# Reading an interface on aspartate kinase, one mutation at a time

The target is aspartate kinase from Pseudomonadota, in a sequence that may be a single domain of it: MAARIRLKQLPGLYAISRLEAGEGIPDWADGPGFVSISRTEDELSIACLQERVPATVRQDSDWVAFKFEGPFAFGETGIVLSVVRPLSENGLGIFVVSTFDGDHLLVKASDGPAAIRLLGEAGHTLL
The binder is a 65-residue miniprotein, and its starting sequence is: RRLLAMEEVEDVKSLDEAAEKVAKKYGLEVRKVSEEEDEVTYASDDYVLIVNKLTKKYVVWVFRN

Predicted structure:
């Protein structure tokens, strides 16, 4: 059975910023709202409220964020897939972050109305 | 187009009512340009206002052209 997820839209707009892998985590990264800080061998990637990101930082802006409302067991499968598949099959760009308690989905703000429609058609709900 | 606002609207009974409430809140003079079962669009030269409904929530998206 495909999972049916309750989603909460977070206030504000988000940016996804790219810094060099060896850079220190800047002061503006941590703060209110959803924050994701990921370091790889290739980059330091930061998702946070775009109002905190300096204009000079390399970033992709104007994302809206949805929180997956749990609870979720680690053994549950298809949770992210059930949300992402309807969006990706219809050409919407997405950014997904999984954490210990759950997941967050970001979509471009310009795709917001389409994302809401597609998620509803797939059986998901907004809180 | 650029998103100016996104509003969850309460105490309304229709897509059109949600659109009218937000248009009034932001002082926008827009008119309906399309309508579908769960989505309506209002526009002017400078603004686009799109209303979706998901479950029992009305969401209004305000864009600047």
């Amino acid at each position: 059975m495909a999972a049916r997820i309750r989603l909460k839209q977070l206030p504000g707009l988000y940016a996804i910023s790219r810094l060099e892998a060896g850079e220190g985590i800047p002061d503006w990264a941590d703060g209110p709202g959803f924050v994701s800080i990921s370091r790889t061998e290739d980059e330091l990637s930061i998702a946070c409220l775009q109002e905190r990101v300096p204009a000079t930082v390399r970033q992709d802006s104007d994302w809206v964020a949805f929180k997956f409302e749990g609870p979720f067991a680690f053994g549950e499968t298809g949770i992210v897939l059930s949300v992402v598949r309807p969006l990706s099959e219809n050409g919407l760009g997405i950014f997904v972050v999984s954490t210990f308690d759950g997941d967050h989905l970001l979509v471009k703000a310009s795709d917001g109305p389409a994302a809401i429609r597609l998620l509803g058609e797939a059986g998901h709900t907004l809180l | 187009r650029r998103l100016l606002a996104m509003e969850e609207v309460e105490d309304v009974k229709s897509l059109d009512e949600a659109a009218e409430k937000v248009a009034k809140k932001y002082g926008l003079e827009v008119r309906k340009v399309s309508e579908e079962e769960d989505e309506v669009t209002y526009a002017s030269d400078d603004y686009v206002l799109i209303v979706n409904k998901l479950t029992k929530k009305y969401v209004v998206w305000v864009f600047r052209n």

Every structure here is computed, and so is every outcome: effects on binding are judged from modelled complexes and how favorable their interfaces look, not from measurements.

## Helix 1 and the C-terminus

The first round makes one mutation, Glu20 to Arg, in the binder's helix 1. Predicted affinity is essentially unchanged, so the starting design remains the template. Neither side chain has a steady contact with the target. Even a full reversal of charge probably matters little at a position this far from the partner.

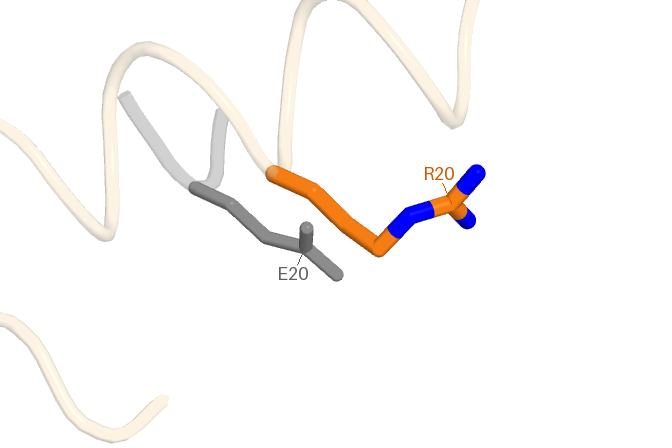
Glu20 to Arg on the binder, with the old side chain in gray and the new one in orange; no target residue, which would be blue, is close enough to be drawn. These views use one predicted model apiece and draw its polar contacts as dashes; a bond that most other predictions lack is treated as absent in the text.

The second round changes Asn65 to Gln at the binder's C-terminal end. The model again sees no real difference, and the template stays. Asn65 has no steady target contact and neither does Gln65. The two side chains are both polar and uncharged, differing mainly in length, so little change would be expected.

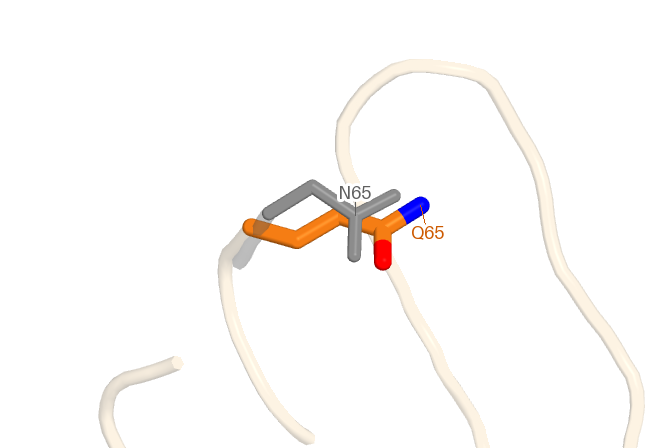
Asn65 to Gln at the end of the binder, with no target residue close enough to be drawn.

## Strands 1, 4 and 5, and the loop at 54

Three mutations come together next: Glu8 to Phe in strand 1, Asn52 to Phe in strand 4 and Phe63 to Glu in strand 5. The combination is less likely to bind, by the model, and is dropped. In the template, Glu8 makes only marginal contact with the target's Gln9 and Leu127. Asn52 hydrogen-bonds to the backbone of Pro113 and packs against Pro113 and Ile116, while Phe63 lies on Ala109, Ser110 and Pro113. The variant has no reliable docked arrangement, so its new contacts cannot be read. Placing a charged Glu where Phe63 met a largely nonpolar patch may contribute, but the three changes are not separated.

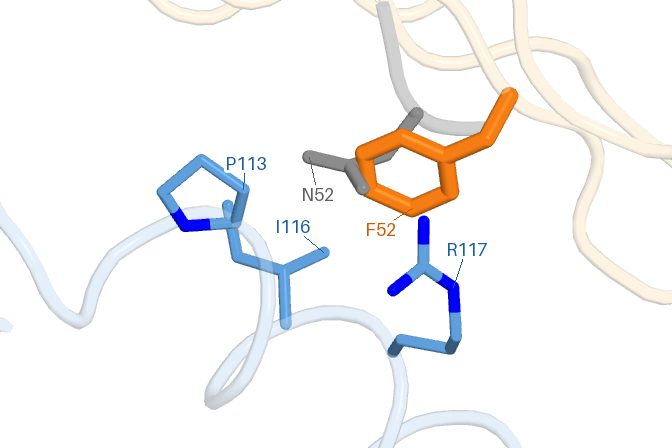
Asn52 to Phe in strand 4, with the target's Pro113, Ile116 and Arg117.

The following round combines Leu3 to His, Leu54 to Ile and Phe63 to Leu. Predicted affinity falls, and the template is kept. Leu3 packs on the target's Ala109, Phe63 covers Ala109, Ser110 and Pro113, and Leu54, in the loop after strand 4, touches Ile116, Gly120, Thr125 and Leu126. The model does not settle on a pose for the variant. One possible factor is the smaller surface Leu offers in place of Phe63, though any of the three mutations could be responsible.

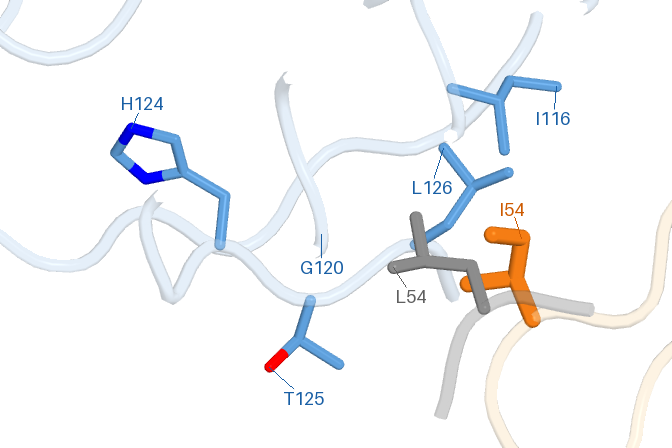
Leu54 to Ile in the binder's loop, with the target's Ile116, Gly120, His124, Thr125 and Leu126.

Now Met6 becomes Gln, Leu54 becomes Lys and Phe63 becomes Trp. This triple mutant is also predicted to bind less well than the template, which carries on unchanged. Met6 had packed on the target's Gln9, and Leu54 and Phe63 had the contacts already described. No dependable interface is modelled afterward. A positive charge replacing the greasy Leu54 beside Ile116 and Leu126 is a plausible cost, but the round cannot isolate it.

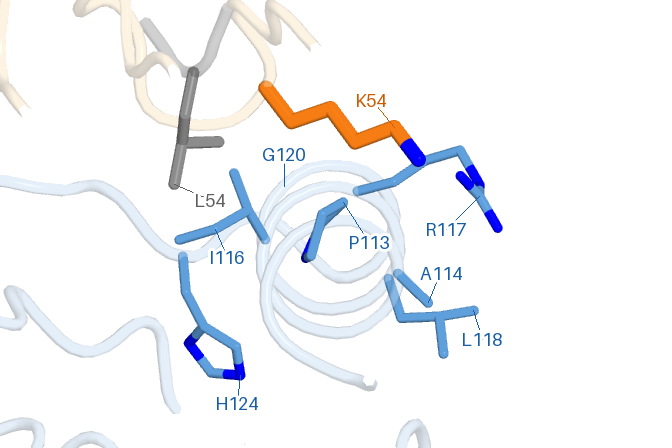
Leu54 to Lys, with the variant laid onto the earlier design's pose, near the target's Pro113, Ala114, Ile116, Arg117, Leu118, Gly120 and His124.

## Position 52 and strand 5

A single mutation follows, Asn52 to Asp. It lowers predicted affinity, and the template stands. Asn and Asp are nearly the same size, so the main difference is the negative charge. Asn52 had combined a hydrogen bond to the Pro113 backbone with packing on Pro113 and Ile116. With Asp the model finds no trustworthy pose, perhaps because a charge is poorly accommodated beside those nonpolar residues.

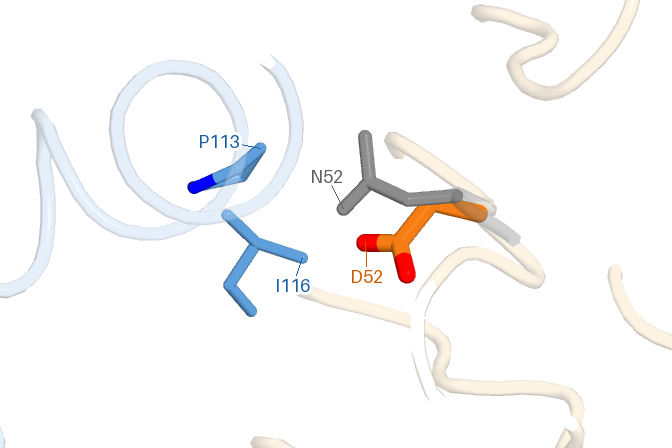
Asn52 to Asp in strand 4, facing the target's Pro113 and Ile116.

The same Asn52 to Asp mutation is then joined by two others in strand 5, Trp61 to Gln and Phe63 to Asp. The result is again less likely to bind than the template, by the model, and is not carried forward. Trp61 had packed on the target's Val64, Gly112, Pro113 and Ile116, next to Phe63's contacts with Ala109, Ser110 and Pro113. The new side chains cannot be placed with confidence. Exchanging two large aromatics for polar groups probably removes nonpolar contact, although Asp52 alone was already unfavorable.

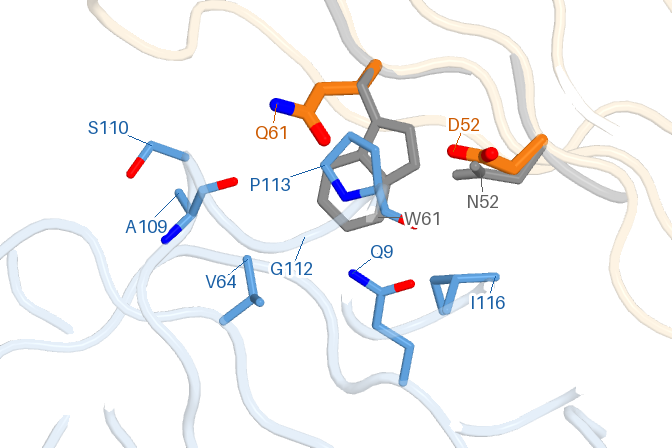
Trp61 to Gln and Asn52 to Asp, with the variant laid onto the earlier design's pose, near the target's Gln9, Val64, Ala109, Ser110, Gly112, Pro113 and Ile116.

## The loop from 54 to 57, and Trp61

The next round mutates Glu39 to Gln in strand 3, Leu54 to His and Phe63 to Ile. Predicted affinity holds about level, so the template does not change. Glu39 had formed a salt bridge with the target's Arg117; the uncharged Gln39 only grazes Pro113 and Arg117. His54 keeps Ile116 and Leu126, adds Leu127 and hydrogen-bonds to the Leu127 backbone. Ile63 has no steady contact, and Leu3 and Met6 lose theirs. Nearby, Thr55 exchanges packing on Thr125 for hydrogen bonds with the backbone of Leu126. Gains around the loop may offset losses elsewhere.

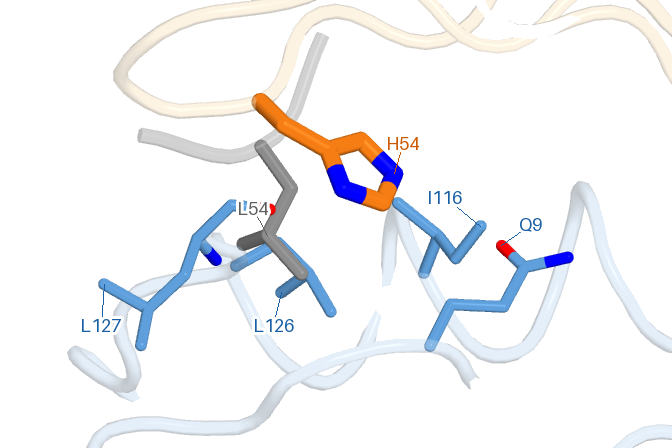
Leu54 to His, with the old binder laid onto the new pose, near the target's Gln9, Ile116, Leu126 and Leu127.

Asn52 to Leu, Leu54 to Gln and Trp61 to Ile are tested together. The model expects weaker binding, and the template survives. These three residues had covered a continuous stretch of the target that includes Pro113, Ile116 and Leu126. Their replacements yield no pose worth interpreting. Losing the broad aromatic surface of Trp61 may well hurt, yet the other two mutations remain equally possible causes.

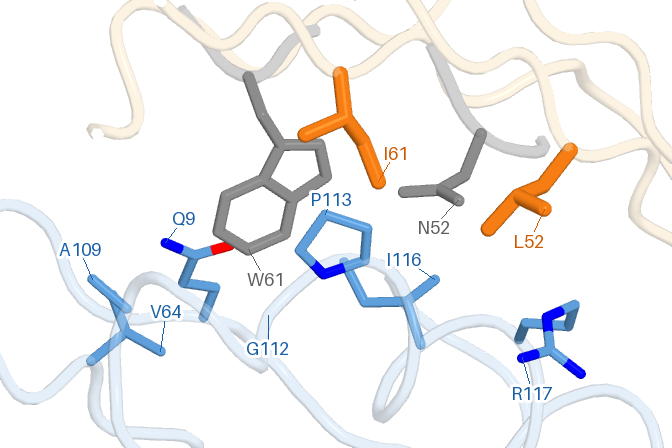
Trp61 to Ile and Asn52 to Leu, with the target's Gln9, Val64, Ala109, Gly112, Pro113, Ile116 and Arg117.

Another triple changes Leu54 to Met, Lys57 to Met and Trp61 to Leu. It too is predicted to bind less well, leaving the template in place. Lys57, in the loop, had packed on the target's Leu127; Leu54 and Trp61 had their contacts with the Ile116 region. All three new side chains are nonpolar, so greasiness alone does not rescue the interface. The smaller size of Leu compared with Trp is a reasonable suspect, but no docked arrangement is clear enough to confirm it.

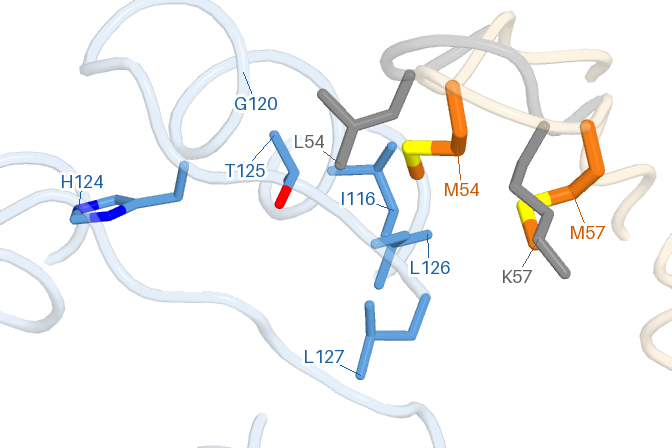
Leu54 to Met and Lys57 to Met, with the variant laid onto the earlier design's pose, near the target's Ile116, Gly120, His124, Thr125, Leu126 and Leu127.

## Strand 1 and Ile50

Attention moves to Leu3 to Lys, Glu8 to Arg and Ile50 to Lys. Together they reduce predicted affinity, and the template is retained. Leu3 had rested on the target's Ala109 and Ile50, in strand 4, on Pro113, while Glu8 had little contact to lose. The modelled complex is too uncertain to show where the new side chains go. Putting positive charges where Leu3 and Ile50 met nonpolar residues is probably unfavorable, with the share of each unknown.

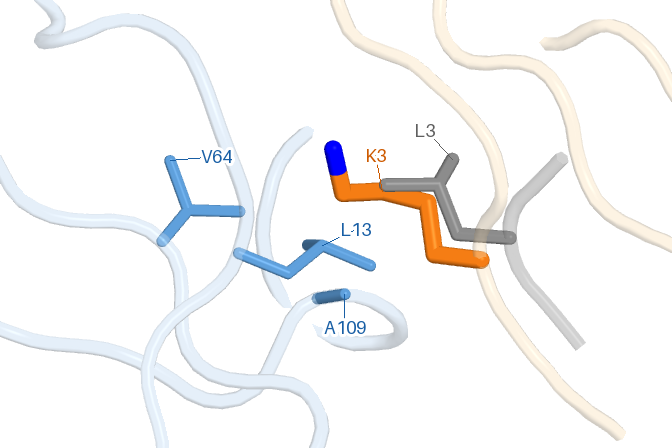
Leu3 to Lys in strand 1, with the target's Leu13, Val64 and Ala109.

Leu3 to Ser, Ile50 to Arg and Phe63 to Leu make up the next round. The variant is less likely to bind, by the model, so the template remains. The original trio had packed on Ala109, Ser110 and Pro113 of the target, and no firm contacts replace that packing. Each mutation either shrinks a nonpolar side chain or substitutes a charged one, which may weaken the fit, but the effects cannot be divided.

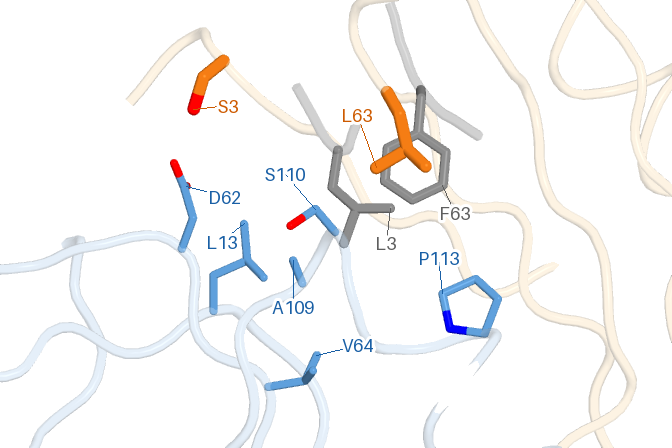
Phe63 to Leu and Leu3 to Ser, with the target's Leu13, Asp62, Val64, Ala109, Ser110 and Pro113.

## Position 52 again

Here Asn52 becomes Tyr, alone. Predicted affinity barely moves, and the template is unchanged. Tyr52 gives up the hydrogen bond and the packing on Pro113, keeps Ile116 and reaches Arg117. Around it, Leu3 gains the target's Leu13, and Leu54 trades Gly120 and Thr125 for Leu127. A large side chain that still carries a polar group seems tolerable here, with new contacts perhaps balancing the old.

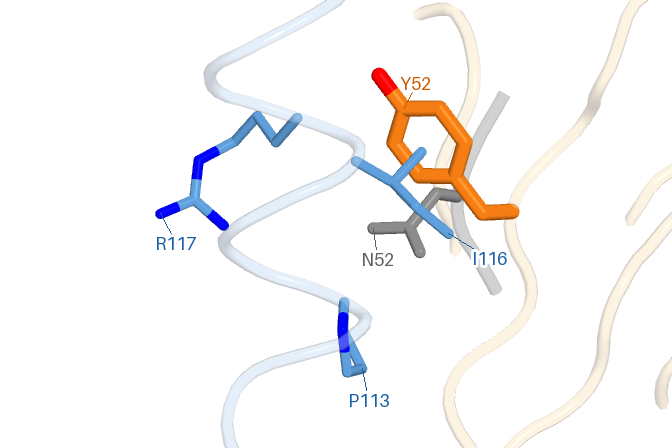
Asn52 to Tyr, with the target's Pro113, Ile116 and Arg117.

Asn52 to Thr is also tried by itself. Predicted affinity rises by a large margin, and this variant becomes the new template. Thr52 keeps the packing on Pro113 and Ile116 but loses the hydrogen bond to the Pro113 backbone. Leu3 and Met6 now pack on the target's Leu13, Met6 leaves Gln9, and Leu54 exchanges Gly120 and Thr125 for Leu127. Thr is small, uncharged and partly nonpolar, which may suit this surface, but the contacts do not fully explain so large a gain.

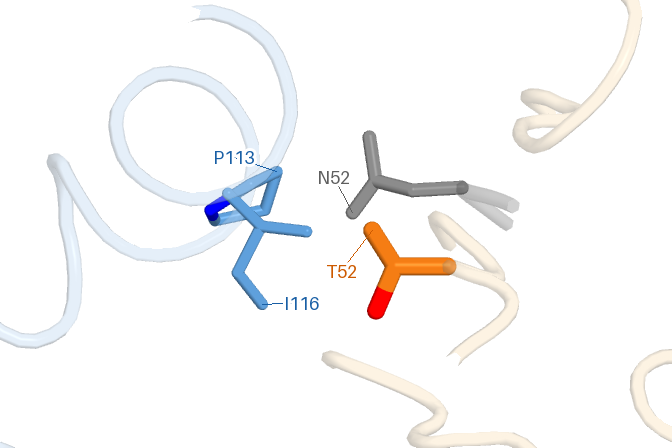
Asn52 to Thr in strand 4, with the target's Pro113 and Ile116.

## Trp61 and the loop at 55

On the Thr52 template, Trp61 to Leu is made as a single mutation. Predicted affinity drops sharply, and the template is kept. In this template Trp61 packs on the target's Gln9, Val64, Ala109, Gly112, Pro113 and Ile116. Leu61 leaves the model without a convincing pose. Since both residues are nonpolar, the likeliest loss is the size and aromatic surface of Trp.

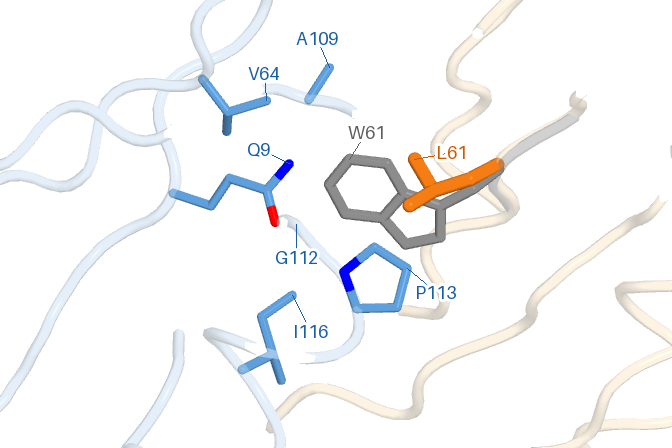
Trp61 to Leu, with the variant laid onto the earlier design's pose, near the target's Gln9, Val64, Ala109, Gly112, Pro113 and Ile116.

Three mutations then arrive at once: Glu20 to Arg, Thr52 back to Asn, and Thr55 to Glu. The combination is predicted to bind better than the Thr52 design and replaces it as the template. Arg20 still has no steady contact. Asn52 regains its hydrogen bond to the Pro113 backbone while continuing to pack on Pro113 and Ile116. Glu55 forms a salt bridge with the target's Arg6, packs on Thr125 and Leu127 and keeps the backbone-to-backbone hydrogen bond with Leu126; the side-chain bond Thr55 made to that backbone is gone, as is Met6's contact with Leu13. The pairing of opposite charges at Glu55 and Arg6 is an attractive explanation, but the round does not isolate it.

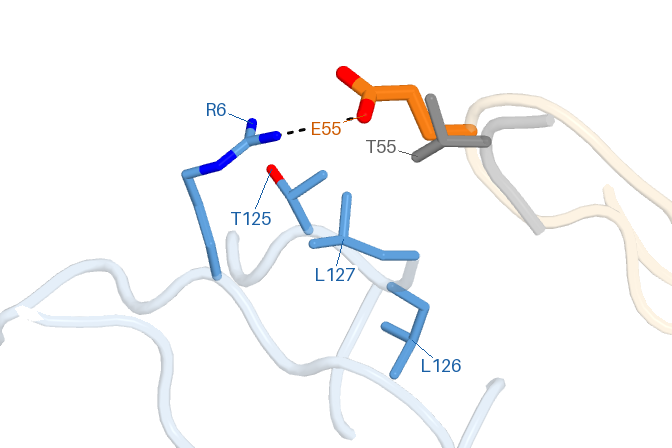
Thr55 to Glu in the binder's loop, with the target's Arg6, Thr125, Leu126 and Leu127.

## Strands 3 and 4, and the loop at 55

On this newer template, Ile50 to Val makes little difference to predicted affinity, and the template stays. Both side chains pack on the target's Pro113. Val is slightly smaller but equally nonpolar, which probably explains why the exchange is tolerated.

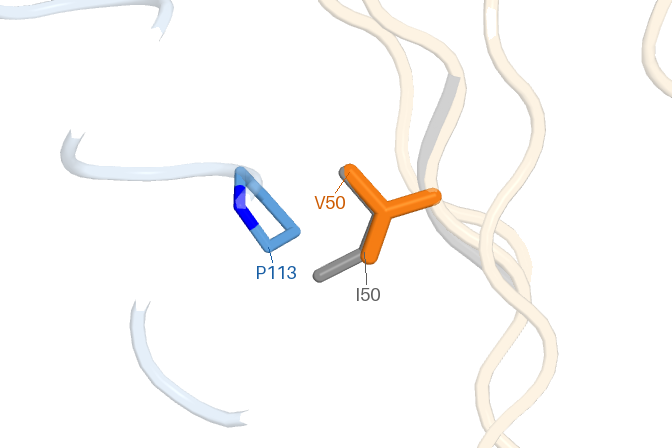
Ile50 to Val in strand 4, with the target's Pro113.

Glu39 to Asp, Asn52 to Asp and Glu55 to Ala come next as a set. The model predicts much weaker binding, and the set is discarded. Asp39 preserves the salt bridge with the target's Arg117. Asp52, however, loses both the hydrogen bond and the packing on Pro113, and Ala55 loses the Arg6 salt bridge and the contact with Thr125. New contacts from Met6 to Leu13, Glu8 to Pro11 and Lys57 to the Gln9 backbone do not compensate. The lost charge pairing at position 55 may matter, as may the added charge at 52.

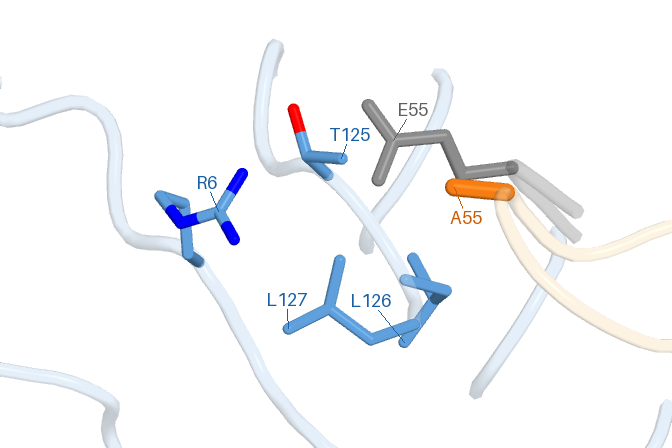
Glu55 to Ala, with the target's Arg6, Thr125, Leu126 and Leu127.

Finally, Asn52 to Phe is tested alone. It is much less likely to bind, by the model, and the template holds. Phe52 packs on the target's Pro113, Ile116 and Arg117, so it does not lack contact. It does lose the hydrogen bond, while Leu3 loses Leu13 and Leu54 loses Ile116. Unlike Asn, Thr or Tyr, Phe has no polar group in its side chain, which may be the difference.

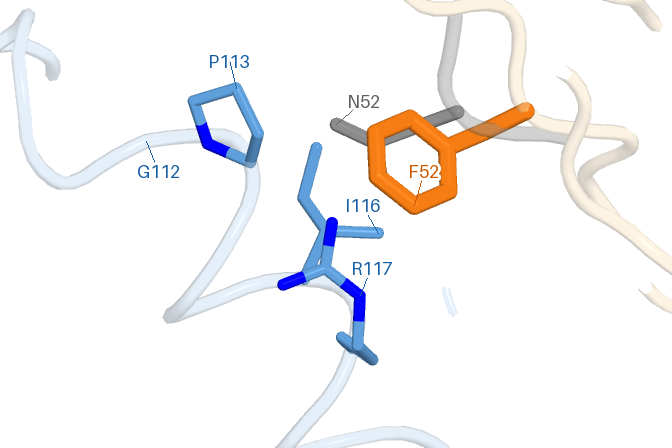
Asn52 to Phe, with the target's Gly112, Pro113, Ile116 and Arg117.

## The completed interface

The overall best is the design that combines Arg20, Asn52 and Glu55. It differs from the start only at positions 20 and 55, and its predicted affinity is far higher than the starting design's: RRLLAMEEVEDVKSLDEAARKVAKKYGLEVRKVSEEEDEVTYASDDYVLIVNKLEKKYVVWVFRN

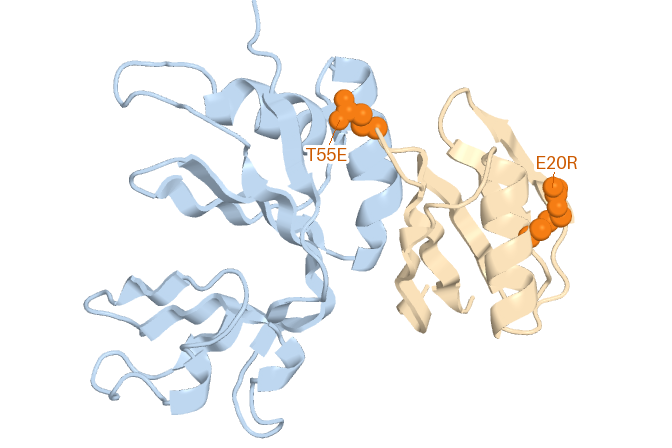
The whole final complex, with the target in pale blue, the binder in pale orange, and the side chains that differ from the start, Arg20 and Glu55, as orange spheres.

## What this target wants from a binder

The predictions favor a broad nonpolar face against the target's Ala109, Pro113 and Ile116, with polar groups at selected points. Trp61 is the clearest anchor: Leu alone in its place is strongly unfavorable, so this position appears to need a large aromatic. Position 50 wants a nonpolar side chain; Val serves about as well as Ile, while Lys and Arg appear only in losing combinations.

Position 52 favors an uncharged side chain with some polar character. Asn and Thr both occur in strong designs and Tyr is tolerated, whereas Asp and Phe each lower predicted affinity on their own. The hydrogen bond to Pro113 is useful to look for but not decisive, since Thr improves the starting design without it.

At position 55, Glu is favored for its possible salt bridge with Arg6, although it was never tested alone. Glu39 offers a similar pairing with Arg117, but Gln is tolerated there in one combination. Leu3, Leu54 and Phe63 supply nonpolar contact in the final design, and most combinations that change them do worse. Their individual worth remains unsettled, because they were never changed singly and one round altering both 54 and 63 held level.

The predictions therefore advise against placing charge beside Pro113 and Ile116, or shrinking Trp61. Positions 20 and 65, which have no steady contact, offer little to gain by themselves.